User: The target is an N-acetyltransferase from Eubacteriales: MEWNVEENRLYSQEENGELIAEATFERKENGDININHVYVNPKMRGQSLADKTMKAMVDYLREEGCKATATCTYADSWFDKNKELCKDILSKYKEM

The starting binder is a nanobody: DVQLVESGGGLVQPGGSLRLSCAASGRTFSYSRMGWFRQAPGKEREFVVAIGVFGKIYDAVSLEGRFTISRDNAKNTVYLQINSLRPEDTAVYYCASYKRVGITYEDIVKGDGYWGQGTLVTVSS

The predicted pose of the binder on its target:
């Protein structure tokens, strides 16, 4: 899958432009990124696309040297389940 | 959509220095990852140096730190400082923008980047 990043979203599309999956986020003043939503195309359920979306977000965070918080419940839970692997990109100050 | 225009190329002596500029138009510059690539006559376009949205720098190890990238988001401009110029640095230098995550710089060369027209740097032999 190809993942692209824009101002406030990381996403993957089909060749015809149909959205496959995306994470949306806000860029905080301290340089951290807050993930606020994860979308998966309903037509493509059963392909672990939400998990793939989070893995792509982690790749992006590492490429940029950013840390993350999550107000999205899926993303927050995903980080809790994967916290040992994501220590380098998890922000200490989730509550901010 | 980003439009990139390089400038600052020219003829320089070995051991000299040159500063290239890349002016970007479009609202996506401050959220764009930017890089410099070069293409010598008869060779493939190759990676020189890149800078992330938050200023993280990636350079080609073989260039021994002679190439320094910086960005000025207020001016929508990225710069390439080239020091200790050698005849083998003669090439067309290209500014690039890319948004695909998890790709190699070879992938950007093959078609995943947005490119300027290039600026020629000639180092006299």
């Amino acid at each position: 899958m190809e993942w692209n990043v824009e101002e406030n979203r990381l996403y993957s599309q089909e060749e015809n432009g149909e959205l496959i999956a995306e994470a949306t986020f806000e860029r905080k003043e301290n340089g951290d990124i807050n993930i606020n939503h994860v979308y998966v195309n309903p037509k493509m359920r059963g392909q672990s696309l939400a998990d793939k979306t989070m893995k792509a977000m982690v790749d992006y965070l590492r490429e940029e040297g950013c840390k993350a918080t999550a107000t999205c419940t899926y993303a927050d839970s995903w980080f809790d389940k994967n916290k040992e692997l994501c220590k380098d990109i998890l922000s200490k100050y989730k509550e901010m | 959509d980003v439009q990139l225009v390089e400038s600052g190329g020219g003829l320089v002596q070995p051991g000299g220095s040159l500063r290239l500029s890349c002016a970007a138009s479009g609202r996506t510059f401050s959220y764009s990852r930017m890089g410099w690539f070069r293409q010598a006559p008869g060779k493939e376009r190759e990676f020189v140096v890149a800078i992330g949205v938050f200023g993280k720098i990636y350079d080609a190890v073989s260039l021994e730190g002679r190439f320094t990238i910086s960005r000025d988001n207020a001016k929508n401009t990225v710069y390439l400082q080239i020091n200790s110029l050698r005849p083998e640095d003669t090439a067309v230098y290209y500014c690039a923008s890319y948004k695909r995550v998890g790709i190699t710089y070879e992938d950007i060369v093959k078609g995943d980047g947005y490119w300027g027209q290039g600026t020629l740097v000639t180092v006299s032999s």

Where does it sit?

Reply: It covers a largely acidic patch on the target: E2 to E7 around an early strand, a helix bearing D59, Y60, R62, E63 and E64, and nearby R27, I33 and C66. Numbering is sequential along each chain, not an antibody scheme. Every structure and binding outcome here comes from computation, not measurement.

User: True or false: with Y31F+G52S+V101Q+G102F, the nanobody no longer binds as well.

Reply: True, predicted binding is far weaker, with no reliable pose. In the starting CDR3, V101 pairs its backbone with target W3 and rests against V5, D59 and Y60, while G102's backbone hydrogen-bonds to target E63. Polar glutamine and bulky phenylalanine may fit poorly there, though the other changes could contribute.

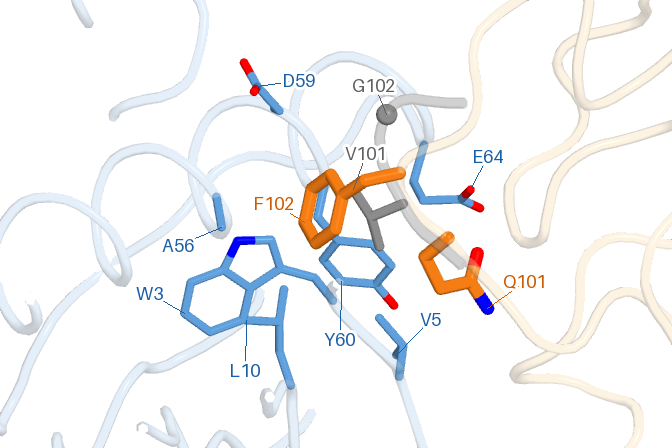
V101Q and G102F near target W3, V5 and Y60, with old side chains gray, new ones orange and target residues blue. In every panel, a dashed line is a polar contact in that particular model; the discussion ignores those that don't recur across predictions.

User: How would Y31H+F54H change engagement with the target?

Reply: It weakens predicted engagement and leaves the pose uncertain. Y31 in CDR1 lies against target E7 and R27, and F54 in CDR2 against target G31 and C66. Smaller, more polar histidines may cover these surfaces less well.

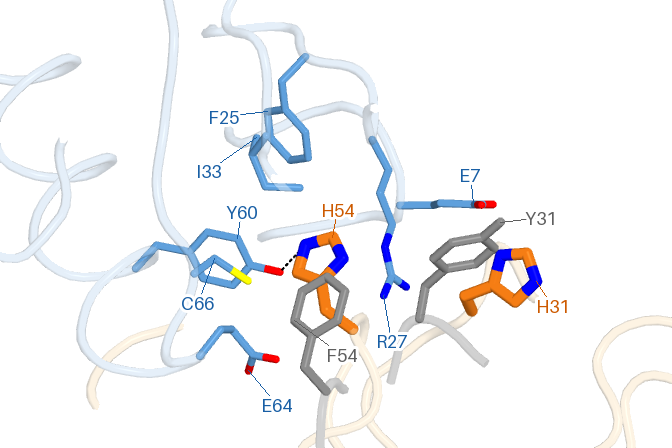
F54H and Y31H beside target E7, R27 and C66.

User: Can I order T28S+K99N without worrying about losing binding?

Reply: Yes, predicted binding improves, making this the current lead. In CDR3, N99 gives up lysine's salt bridge to target E6 but keeps the backbone pairing with V5, so that charge appears dispensable. Binder F54 gains contact with target I33, and binder R33 shifts its packing from target E64 to E63. Position 28 in CDR1 has no stable contact either way, and neither change is tested alone.

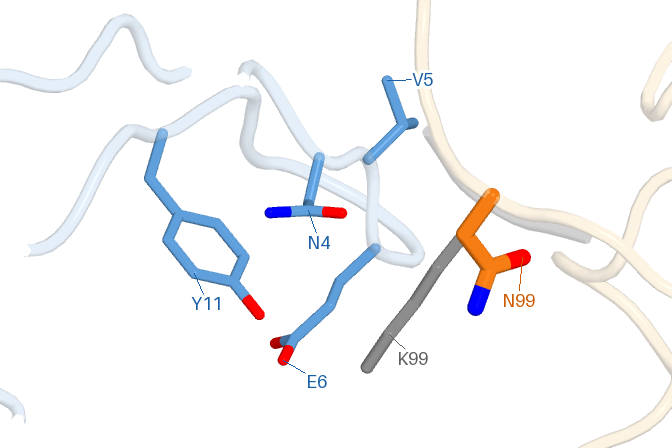
K99N beside target V5 and E6.

User: Is R33H+N99S worth synthesizing if my goal is tighter binding?

Reply: No, it is predicted to bind far worse, without a dependable pose. R33 in CDR1 forms salt bridges with target E63 and E64, which a shorter, mostly neutral histidine is unlikely to replace. Serine could in principle keep position 99's backbone pairing, so I suspect R33H more.

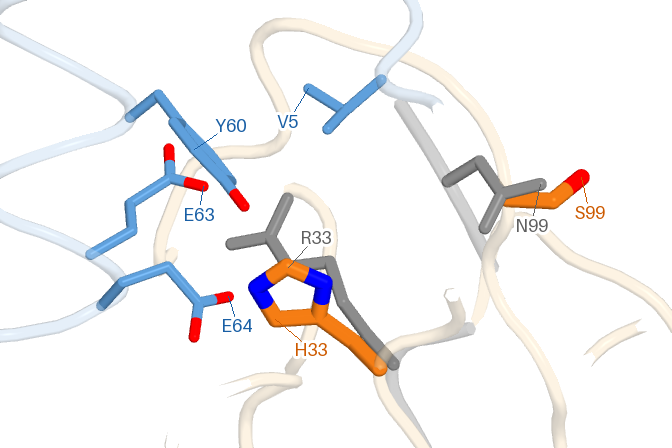
R33H and N99S laid onto the earlier design's pose, near target V5, E63 and E64.

User: Statement: R33T+F54Y would impair recognition of the target. True?

Reply: True, modelled recognition is greatly impaired and no pose is convincing. Threonine cannot reproduce R33's salt bridges. Tyrosine retains the ring that F54 sets against target R27, I33, E64 and C66, so the lost charge seems the likelier cause.

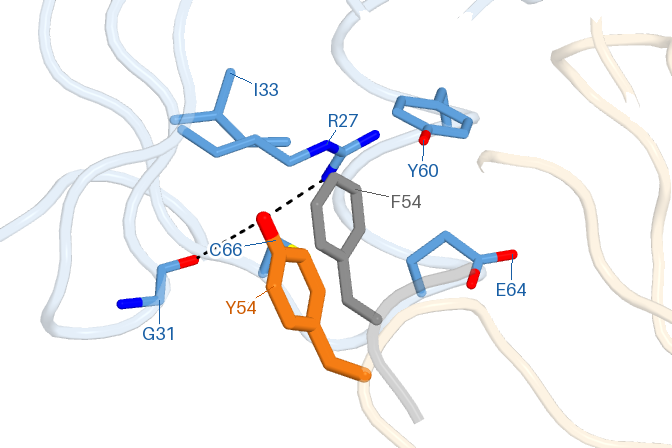
F54Y among target R27, I33, E64 and C66.

User: Predict the outcome of Y31H+R100N on complex formation.

Reply: Complex formation is predicted to be strongly disfavoured, with no trustworthy pose. In the current lead, Y31 touches target E6 and E7, while R100 in CDR3 lies along target E2 and N4 and forms a salt bridge with E2. Asparagine removes that charge, which may be costly on an acidic surface.

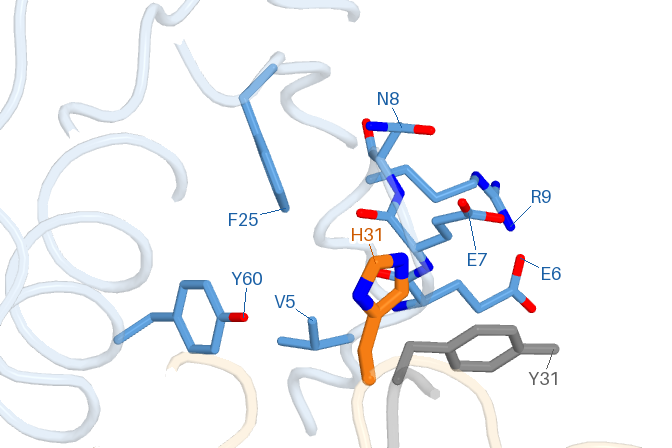
Y31H laid onto the earlier design's pose, near target E6 and E7.

User: True or false: with Y58N+N99T+V101Q+G102S, binding falls below the current lead's.

Reply: True, computed binding falls sharply and the pose is unresolved. Y58 in CDR2 hydrogen-bonds to the backbone of target E63, probably beyond asparagine's reach. The other changes alter CDR3 residues whose backbones bond to target V5, W3 and E63, so several contacts are at risk together.

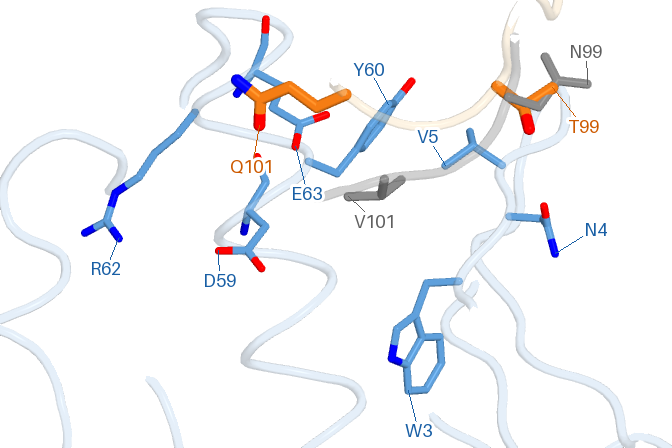
V101Q and N99T laid onto the earlier design's pose, near target W3, V5 and Y60.

User: How would Y31N+F54L+Y58L+R100K change engagement?

Reply: Predicted engagement weakens, although a pose persists. N31 adds a hydrogen bond to target E7's backbone, L54 occupies the phenylalanine's patch, and K100 keeps the salt bridge to target E2 but loses N4. L58 loses its bond to target E63, and binder V53 lets go of target E64. These losses may outweigh the gains.

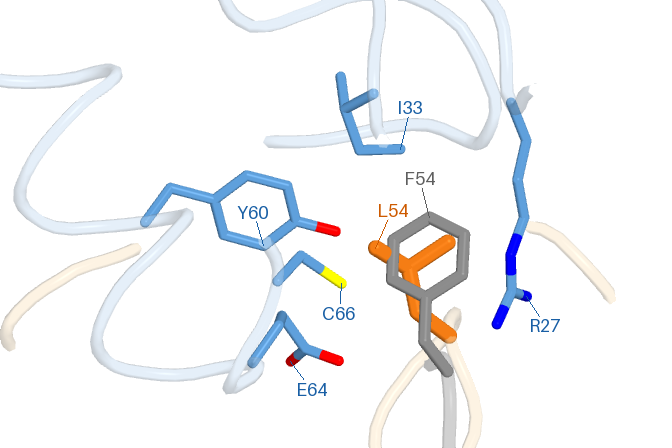
F54L among target R27, I33, Y60 and C66.

User: Can I order K56R+Y58M+R100K+G102Y without risking binding?

Reply: No, expected binding drops steeply, with no credible pose. K56 in CDR2 hydrogen-bonds to target R62's backbone and leans on E64. Both charge-bearing changes are conservative, but methionine lacks Y58's hydroxyl, and a tyrosine at 102 may crowd the target helix.

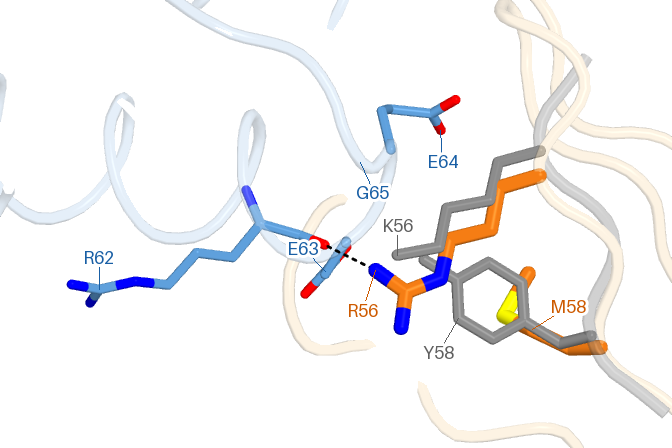
K56R and Y58M near target R62, E63 and E64.

User: Is V53A+F54W worth making for tighter binding?

Reply: Probably not; predicted binding is about the same, so the current lead stays. In CDR2, A53 keeps the backbone bond to target E64 but no longer packs against it, while W54 extends its contacts to target F25. The effects may cancel, or both may be small.

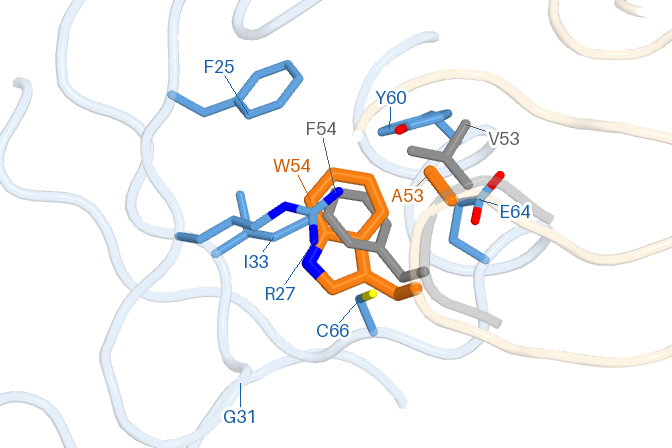
F54W and V53A near target F25, I33 and E64.

User: Statement: R33K+V53L+Y58P+G102K would impair recognition. True?

Reply: True, predicted recognition is severely impaired, and no pose can be trusted. Lysine keeps position 33's charge but lacks arginine's forked tip, well suited to engaging target E63 and E64. Proline may also distort CDR2, and G102 gains a long side chain, so the cause is unclear.

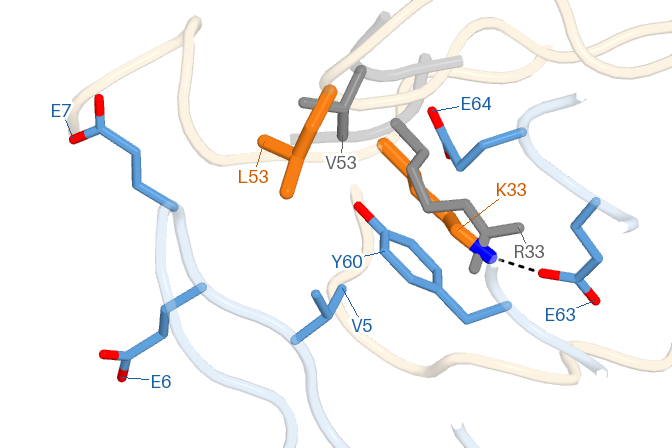
V53L and R33K near target Y60, E63 and E64.

User: Predict how R33H+F54S+Y58F+N99Q affects complex formation.

Reply: It is predicted to be heavily disfavoured, with the pose in doubt. The changes remove R33's arginine, F54's ring and Y58's hydroxyl, all of which engage target E63 or E64. That plausibly undoes the hold on the helix, whatever Q99 does.

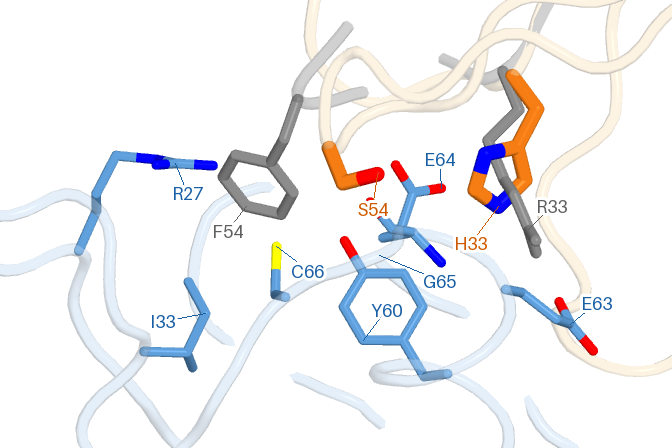
F54S and R33H laid onto the earlier design's pose, near target I33, E63 and E64.

User: True or false: with R33Y+G52V+K56A+R100Q, the binder no longer matches the current lead.

Reply: True, modelled binding is much poorer, without a reliable pose. The binder loses positive charges facing target E2 and the R62 to E64 stretch, probably a poor match for this site. Valine also adds bulk in CDR2, where G52 just grazes target E64.

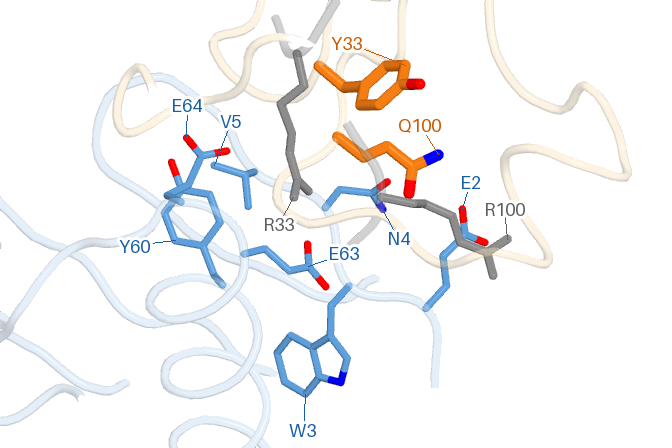
R100Q and R33Y laid onto the earlier design's pose, near target E2, E63 and E64.

User: How would V53R+I57T change engagement?

Reply: It greatly strengthens predicted engagement, and this becomes the current lead. V53 touches only target E64. R53 keeps that backbone bond, hydrogen-bonds to target Y60, and reaches E7, packing against it and bonding to its backbone. Binder V101 loses its packing on target V5. Position 57 in CDR2 has no lasting contact before or after, so arginine's span from helix to loop is the likely, though not isolated, cause.

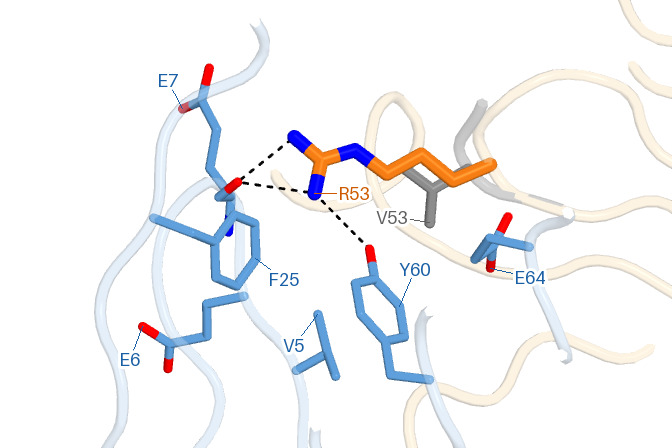
V53R among target E7, Y60 and E64.

User: Can I safely order Y31S+R33T+R100K+I108L?

Reply: No, predicted binding drops a long way and the pose is uncertain. R33 now rests on target Y60 and E63 besides forming its salt bridges, so threonine is the main suspect. S31 shrinks a side chain touching target E6 and E7, K100 stays positive, and I108 in CDR3 has no regular contact to lose.

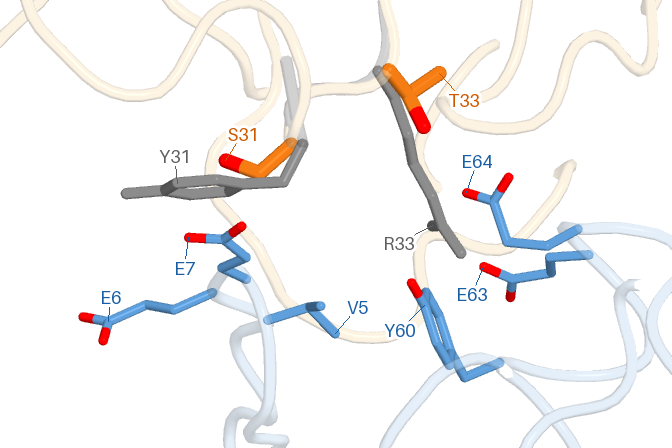
Y31S and R33T laid onto the earlier design's pose, near target E7, E63 and E64.

User: Is Y31S+F54Y+I103V+Y105F worth synthesizing for tighter binding?

Reply: Yes, likely so: predicted binding improves, and it becomes the current lead. S31 only brushes target E7. Y54 keeps its packing but loses the backbone bond to target E64. In CDR3, position 103 still skims target E63 and 105 makes no steady contact. These contacts don't explain the gain, but binder V101 now nestles against target W3, V5 and L10, which might. Y31S and F54Y are evidently tolerated here, pointing to R33T in their earlier rounds.

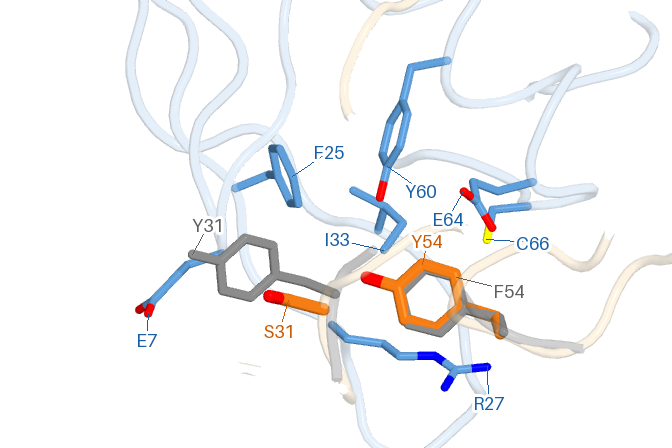
F54Y and Y31S near target E7, R27, I33 and C66.

User: Statement: G52R+Y54F+K56R+Y58F would impair recognition. True?

Reply: True, predicted recognition is far worse. R52 presses against target E64, F54 regains its backbone bond there, and R56 keeps the bond to target R62 but stops packing on E64. F58 loses the bond to target E63. Binder R53 gains a salt bridge with target E7 but releases Y60, and V101 loses its packing on target W3 and L10. Crowding at 52 or the missing hydroxyl at 58 may unsettle the interface.

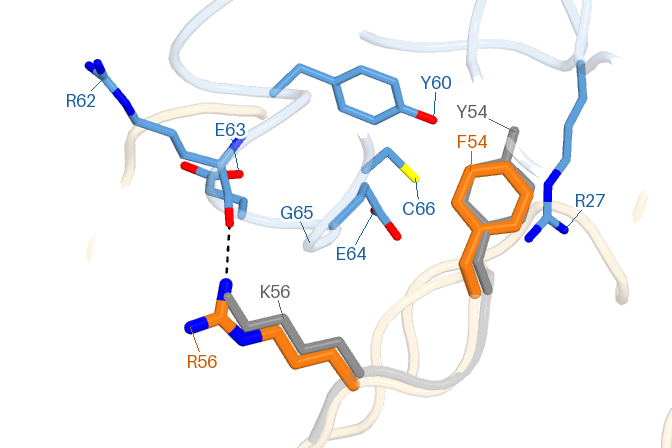
Y54F and K56R near target R27, R62 and E64.

User: Which design comes out best, and what does this target want?

Reply: The best carries T28S+Y31S+V53R+F54Y+I57T+K99N+I103V+Y105F, with a confidently modelled interface and far better predicted binding than the start: DVQLVESGGGLVQPGGSLRLSCAASGRSFSSSRMGWFRQAPGKEREFVVAIGRYGKTYDAVSLEGRFTISRDNAKNTVYLQINSLRPEDTAVYYCASYNRVGVTFEDIVKGDGYWGQGTLVTVSS

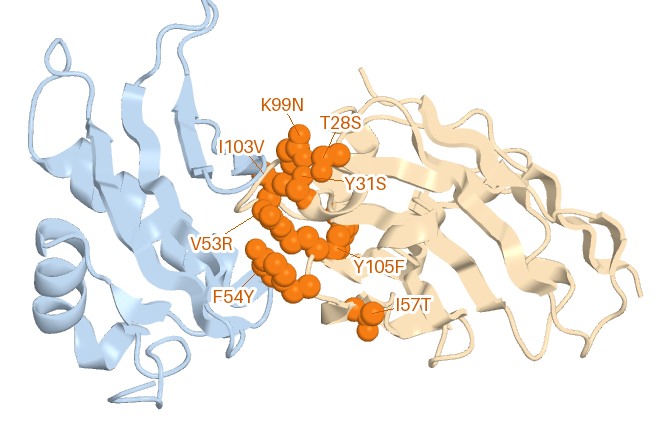
The whole final complex, target pale blue and binder pale orange, with side chains that differ from the start as orange spheres.

The predictions favor well-placed positive side chains on the binder: R33 for target E63 and E64, R100 for target E2, and R53 linking target E7 to Y60. K56 and Y58 supply hydrogen bonds to the target helix's backbone. Position 54 suits a large aromatic against target R27, I33 and C66. In CDR3, N99 and V101 pair with the target's backbone, and the valine fills a nonpolar patch at target W3, V5 and L10. Position 31 needs no ring, and 99 needs no charge.

They argue against replacing R33, V101 or Y58, enlarging G52 or G102, and adding positive charge indiscriminately. Every such change comes bundled with others, so these warnings rest on recurring patterns rather than isolated effects.